# Shaping a nanobody against a DUF2007 protein

The target is a DUF2007 domain-containing protein from Flavobacteriales. The site spans strands, a helix and nearby loops, mixing hydrophobic and charged side chains.

Target sequence: MGLMKIFSGSEILAQALQAKIEAVGVNTIVKNNIQSAKLAGFGTADQAVEVFIQEIDFGKANPVIEEFRMSI

Starting nanobody: QVQLQESGGGLVQAGGSLRLSCAASGTIFHFFTRGWYRQAPGKEREFVATITDKGTTKYADSVKGRFTISRDNAKNTVYLQMNSLKPEDTAVYYCAVSTAIGPYSEDDYDYWGQGTQVTVSS

Predicted starting complex, target first:
């Protein structure tokens, strides 16, 4: 059992999704590389904010993820 | 665990047609963007086609008008209909899934299948 990525996108959307998933009792891990890319002088193709969950939690998280994606 | 299984590859004469299928099992459903990539011997993997969660499609210039991506959400399956095949289309074809939203969804794929060989003879 390991981590699985369930989202990549803007920081605002990542934070909103994280809040909804944690509301159903699922822990999240967020990887935010936007600041590192800017400091290193990379172009405007910023890295997305990534959200991960444990694979064992996907069943609980899945309906939340689906509803979130349909609402935006 | 996300698993993607391609099928429908094989040997076909130039001018012929093939339909590739990619069935997803496990926890990935229709609400993720899905795409097809290919890799020919001695070349880098290249984009072929994508279909977003909203149903919007995009194609590489080299396949426009010949290939069609489609999906069956009830079966959690995406298809690539390949018509008017050319020897240049010979490659291993991979399906892929992106968890990204927005501009990243066409360029950032997180899960990949094992690939299916397509060989177009002249």
């Amino acid at each position: 059992m390991g981590l699985m990525k369930i989202f990549s996108g803007s920081e605002i959307l990542a934070q909103a999704l994280q809040a909804k998933i944690e509301a159903v009792g699922v822990n999240t891990i967020v990887k935010n590389n936007i600041q590192s890319a800017k400091l290193a002088g990379f172009g405007t193709a910023d890295q997305a904010v990534e959200v991960f969950i444990q694979e064992i939690d996907f069943g609980k998280a899945n309906p939340v993820i689906e509803e979130f994606r349909m609402s935006i | 665990q996300v698993q993607l299984q391609e099928s429908g590859g094989g040997l076909v004469q130039a001018g012929g047609s093939l339909r590739l299928s990619c069935a997803a099992s496990g926890t990935i459903f229709h609400f993720f963007t899905r795409g097809w990539y290919r890799q020919a011997p001695g070349k880098e993997r290249e984009f072929v086609a994508t279909i977003t969660d909203k149903g919007t499609t995009k194609y590489a210039d080299s396949v426009k008008g010949r290939f069609t991506i489609s999906r069956d959400n009830a079966k959690n399956t995406v298809y690539l209909q390949m018509n008017s095949l050319k020897p240049e289309d010979t490659a291993v074809y991979y399906c892929a899934v992106s968890t990204a939203i927005g501009p990243y969804s066409e360029d950032d794929y997180d899960y990949w299948g094992q690939g299916t060989q397509v060989t177009v003879s002249s």

Every structure and outcome here is computed, and none comes from a binding measurement. Residues are numbered sequentially along each chain, not by an antibody scheme.

At the start, the binder's CDR1 lies against the target helix from F58 to R69, and D53 in CDR2 forms a salt bridge with target R69. CDR3 follows the target strand from K5 to S8. Each candidate is made from the running best and compared with it, and its edits carry forward only if it improves on that design.

## Polar contacts around the site

The first candidate, D53->L with Y111->F, is predicted to be damaging. Leucine cannot replace the salt bridge to target R69, and phenylalanine lacks the hydroxyl that lets Y111 hydrogen-bond to the backbone of target K5. Either loss could explain why no reliable pose emerges.

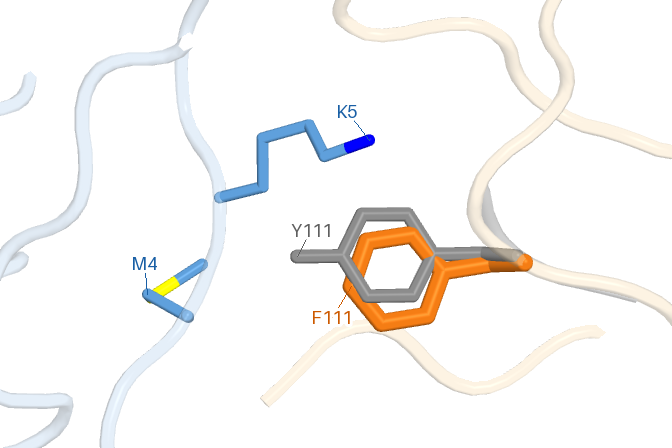
Y111->F near target M4 and K5, overlaid on the earlier pose, with the old side chain gray, the new one orange and target residues blue. Each close-up shows one of several predicted models, with close polar atoms joined by dashes; the discussion ignores those that don't recur across predictions.

Combining T27->H, T99->G and Y104->Q is also predicted to be damaging, and leaves the binder's placement uncertain. Beforehand, T27 rests on target F58 and T99 on target I6 and F7, while Y104 only grazes target D46 and Q47. Glycine removes side-chain packing and may loosen a backbone that bonds to target S8 and R69.

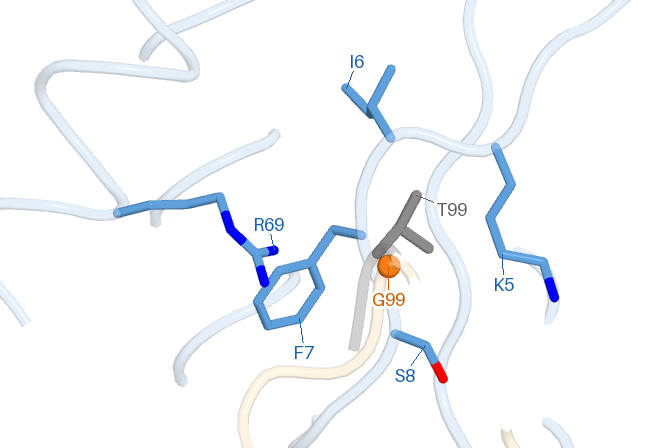
T99->G beside target K5, I6, F7, S8 and R69.

H30->K, Y104->R and D107->S together are predicted to be advantageous, giving a new running best. R104 turns a marginal contact into a salt bridge with target D46, a plausible source of the gain. K30 gives up histidine's hydrogen bond to target E66, and position 107 has no stable partner before or after. Along the strand, binder A100 gains a hydrogen bond to target S8 as I101 loses its own.

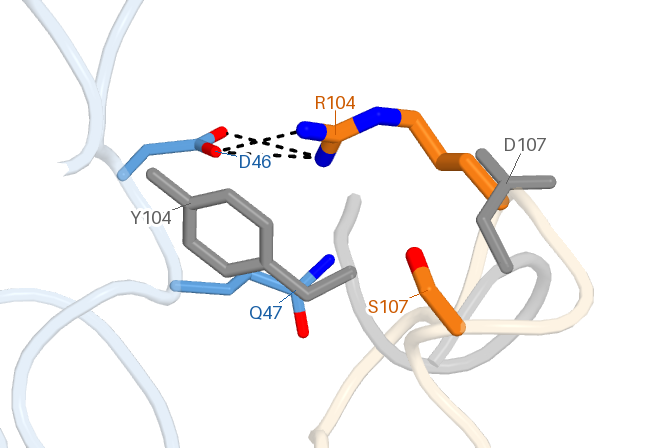
Y104->R and D107->S with target D46 and Q47, the old binder overlaid on the new pose.

## CDR3 and the target strand

The pair A100->P and D110->I is predicted to be strongly damaging. In the running best, the A100 backbone bonds to target S8, and D110 forms a salt bridge with target K5. Proline constrains the backbone and lacks an amide hydrogen, while isoleucine removes the charge. Both could disturb the fit along the strand, though there is no dependable pose to inspect.

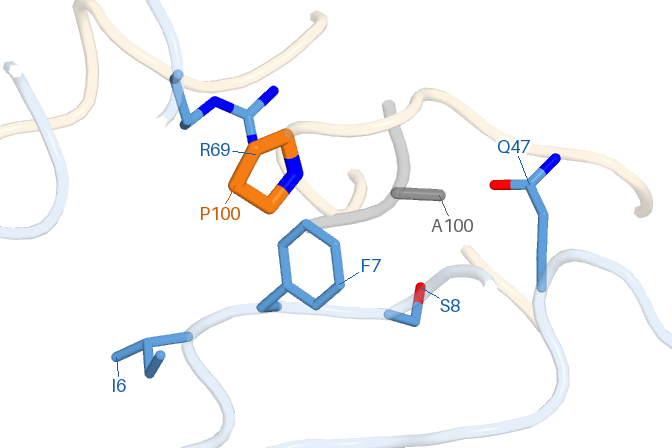
A100->P overlaid on the earlier pose, near target I6, F7, S8, Q47 and R69.

A candidate with I101->T, P103->G and D110->I is predicted to be severely damaging, and cannot be placed with confidence. Threonine is smaller and more polar than I101, so it probably fits less well against target F7, R69 and I72. P103 hardly reaches target Q47, but glycine there may slacken the loop. D110->I again comes with other edits, so its share is unknown.

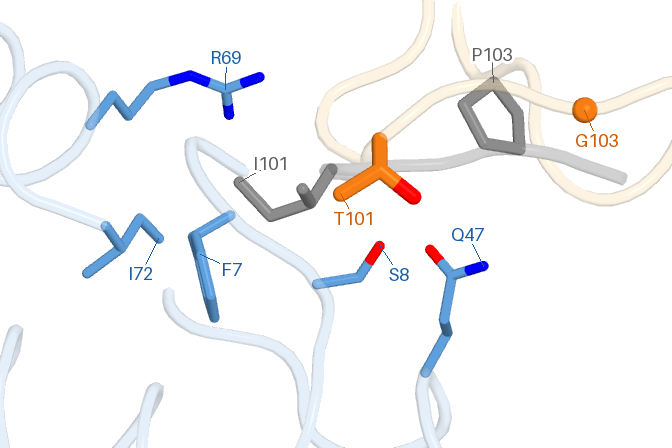
I101->T and P103->G overlaid on the earlier pose, with target F7, S8, Q47, R69 and I72.

## The helix and its neighbouring surfaces

Together, F29->I, F31->I and D53->T are predicted to be highly damaging. F29 had covered target I6, F58, N62 and I65, and F31 had leaned on target E66. Losing these broad rings along with the salt bridge to target R69 may leave too little to hold the helix, and the modelled pose becomes unreliable.

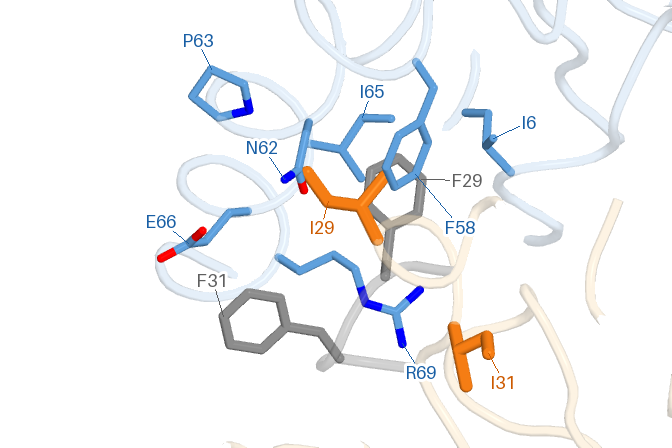
F29->I and F31->I overlaid on the earlier pose, with target residues including F58, N62, I65, E66 and R69.

The set K54->R, P103->A and D110->N is predicted to be advantageous and is carried forward. Where lysine only brushed the target, R54 lies against target R69 and hydrogen-bonds to the backbone of target R69 and I72. These bonds may outweigh the cost of bringing positive charges together. A103 has no stable contact, and N110 loses the salt bridge to target K5, so that bridge appears dispensable here. The pose also shifts, pairing the backbone of binder I101 with target I6 and S8.

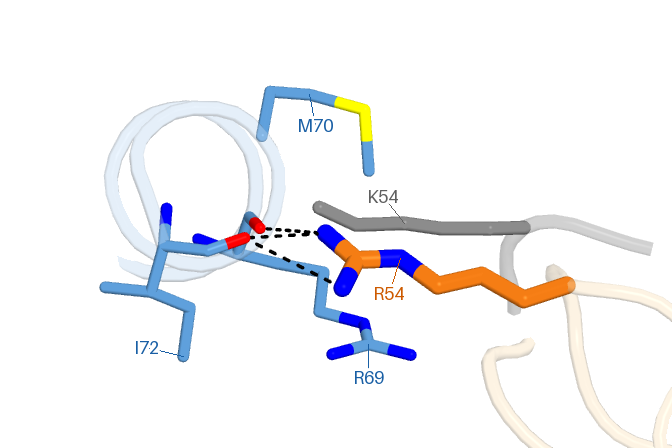
K54->R beside target R69, M70 and I72.

F29->M, D53->F and A100->E are jointly predicted to be strongly damaging, with no trustworthy pose. They remove a ring from target F58 and N62 and an acidic partner from target R69. Glutamate also brings bulk and charge to where alanine sits against target K5 and I6, possibly crowding the strand.

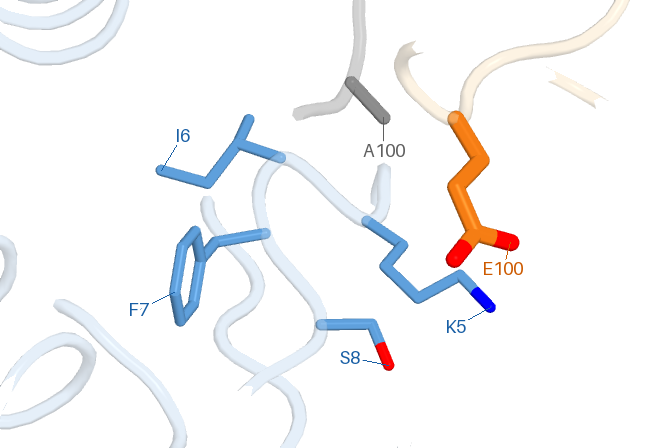
A100->E with target K5, I6, F7 and S8.

Pairing F29->G with D53->A is predicted to be damaging. Neither new residue holds a contact, so their packing on target F58 and N62 and salt bridge to target R69 are gone. Binder R54 also loses its packing on target R69 and its bond to target I72, suggesting that D53 helps position its neighbour.

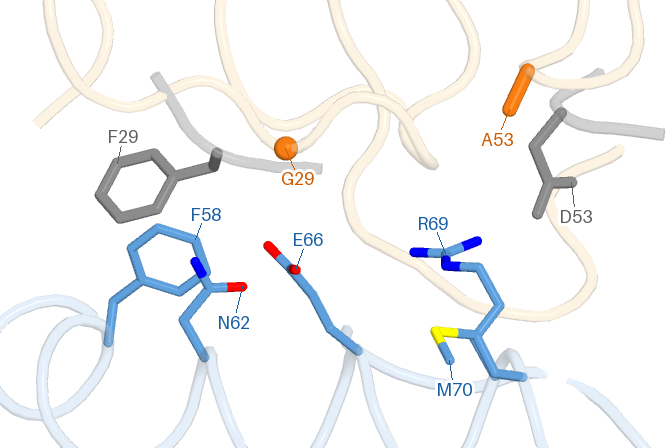
F29->G and D53->A with target F58, N62, E66, R69 and M70.

The combination of F29->Y and F32->Y is predicted to be strongly advantageous and becomes the running best. F32 had no lasting contact, whereas Y32 settles against target I65 and R69. Y29 stays on target F58 but leaves N62, and binder Y111 gains a hydrogen bond to target E55. A ring with a polar tip may suit this partly charged helix face, though neither edit is tested alone.

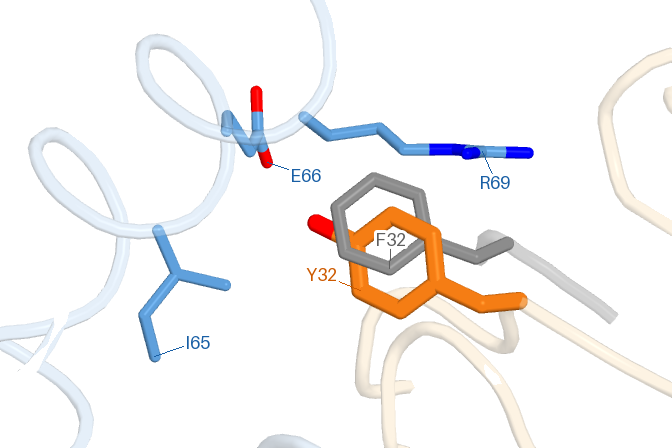
F32->Y beside target I65, E66 and R69.

## Where strand and helix meet

Y29->F, T56->S and A100->S are predicted to be severely damaging as a group. F29 still rests on target F58, and position 56 remains without a stable contact. S100 keeps alanine's packing on target K5 and I6, but trades packing on target F7 for a hydrogen bond to its backbone. These modest differences do not readily explain so large a decline.

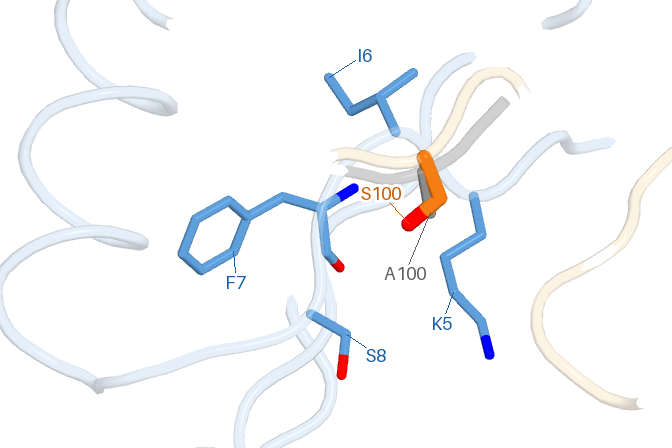
A100->S with target K5, I6, F7 and S8.

The candidate carrying R54->Y, I101->L and D108->G is predicted to be highly damaging. Y54 still lies on target R69 but lacks arginine's bonds to the target backbone, and G108 loses the salt bridge that D108 now makes with target K5. L101 preserves the strand pairing while swapping target I65 for F68. The lost polar links may matter most, and a new hydrogen bond from binder Y32 to target E66 does not rescue the design.

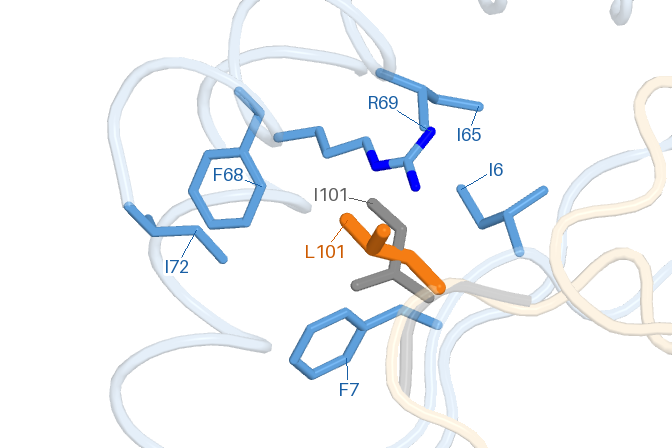
I101->L among target I6, F7, I65, F68, R69 and I72.

Making Y29->G, R54->M and D108->T at once is predicted to be strongly damaging. Glycine offers no ring to target F58, methionine cannot donate hydrogen bonds to the backbone of target R69 and I72, and threonine has no charge to pair with target K5. With the pose unresolved, a weakening across all the CDRs is only an inference.

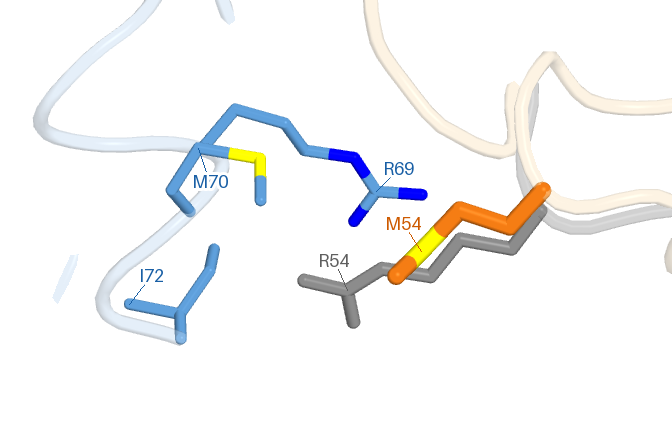
R54->M overlaid on the earlier pose, near target R69, M70 and I72.

## The binder's loops and their flanks

R34->M, T56->S and K58->N are predicted to be advantageous together, and all are kept. None of these binder positions holds a target contact before or after, yet binder I28 now nestles against target M4, E55 and F58. The effect may be indirect, through loop shape or reduced positive charge. T56->S has now appeared in both a damaging and an advantageous candidate, so its own effect remains unclear.

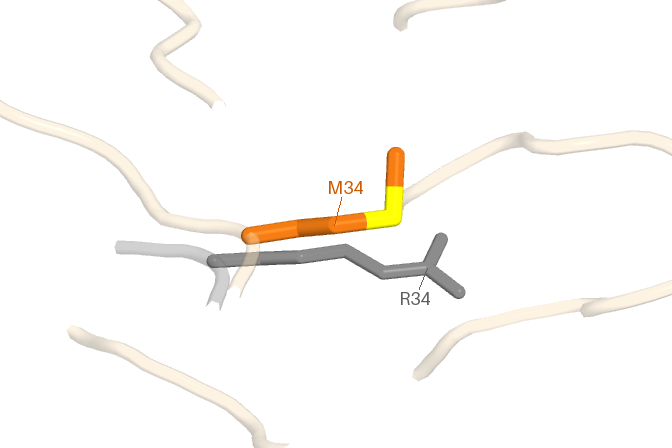
R34->M, with no target residue close enough to be drawn.

The group R54->G, I101->L and Y111->V is predicted to be severely damaging. L101 keeps the same partners as isoleucine, but G54 lets go of target R69 and I72, and V111 loses the hydrogen bond to target E55. Binder I28 also loses its packing. These losses seem to outweigh a new salt bridge between binder K30 and target E66.

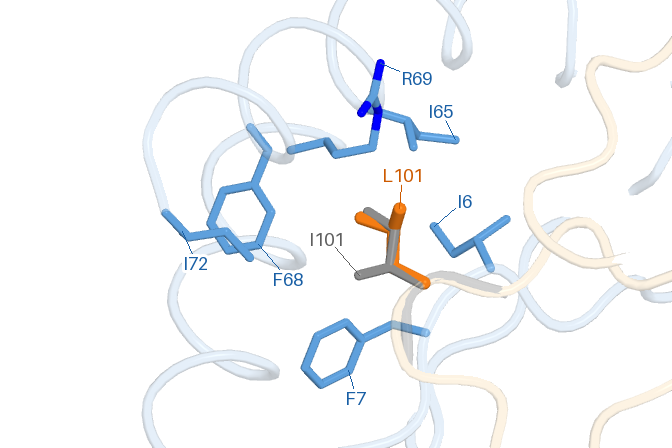
I101->L with target I6, F7, I65, F68, R69 and I72.

A candidate with I28->P, K30->Y and G102->F is predicted to be highly damaging. P28 keeps target F58 but loses M4 and E55, and Y30 gives up lysine's packing on target F58 and E66. F102 reaches target F7 and I72, where glycine had only skimmed target S8. The added CDR3 contact apparently cannot offset the CDR1 losses, or replacing glycine may itself strain the loop.

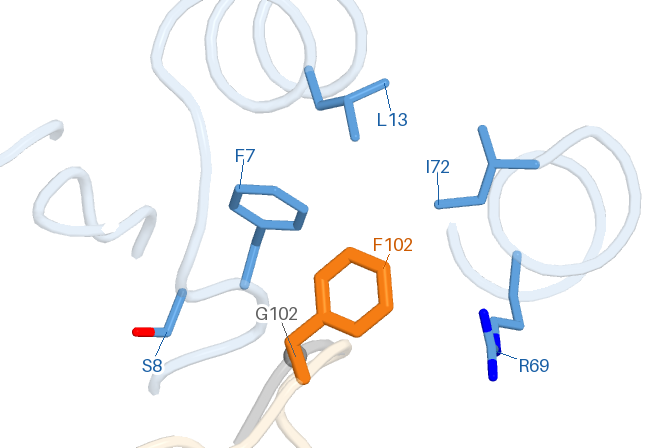
G102->F near target F7, S8, L13, R69 and I72.

## The whole interface

The best design overall is the one completed by R34->M, T56->S and K58->N. It also carries F29->Y, H30->K, F32->Y, K54->R, P103->A, Y104->R, D107->S and D110->N. It is predicted to be far better than the start, and its interface is modelled with confidence.

Final sequence: QVQLQESGGGLVQAGGSLRLSCAASGTIYKFYTMGWYRQAPGKEREFVATITDRGSTNYADSVKGRFTISRDNAKNTVYLQMNSLKPEDTAVYYCAVSTAIGARSESDYNYWGQGTQVTVSS

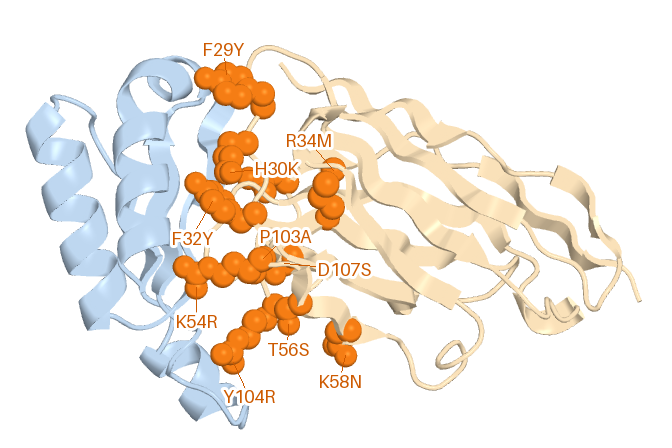
The final complex, with the target pale blue, the binder pale orange and side chains that differ from the start as orange spheres.

## What this target wants from a binder

Along the target strand from K5 to S8, the predictions favor backbone pairing with CDR3. A small alanine at binder position 100 fits against the strand, while isoleucine at 101 reaches target F7, I65 and R69. Nearby, acidic D108 and polar N110 engage target K5, and Y111 hydrogen-bonds to target E55.

On the helix, they favor hydrophobic I28 and aromatic Y29 over target F58, with Y32 against target I65 and R69. Around target R69, they favor an acid at binder position 53 beside an arginine at 54 that bonds to the target backbone.

The predictions argue against removing that D53 and R54 pair, stripping the ring from binder position 29, replacing A100 or I101, or losing the polar groups of D108 and Y111. Because every candidate combines edits, these preferences are inferred from groups of changes, and none is established for a single residue alone.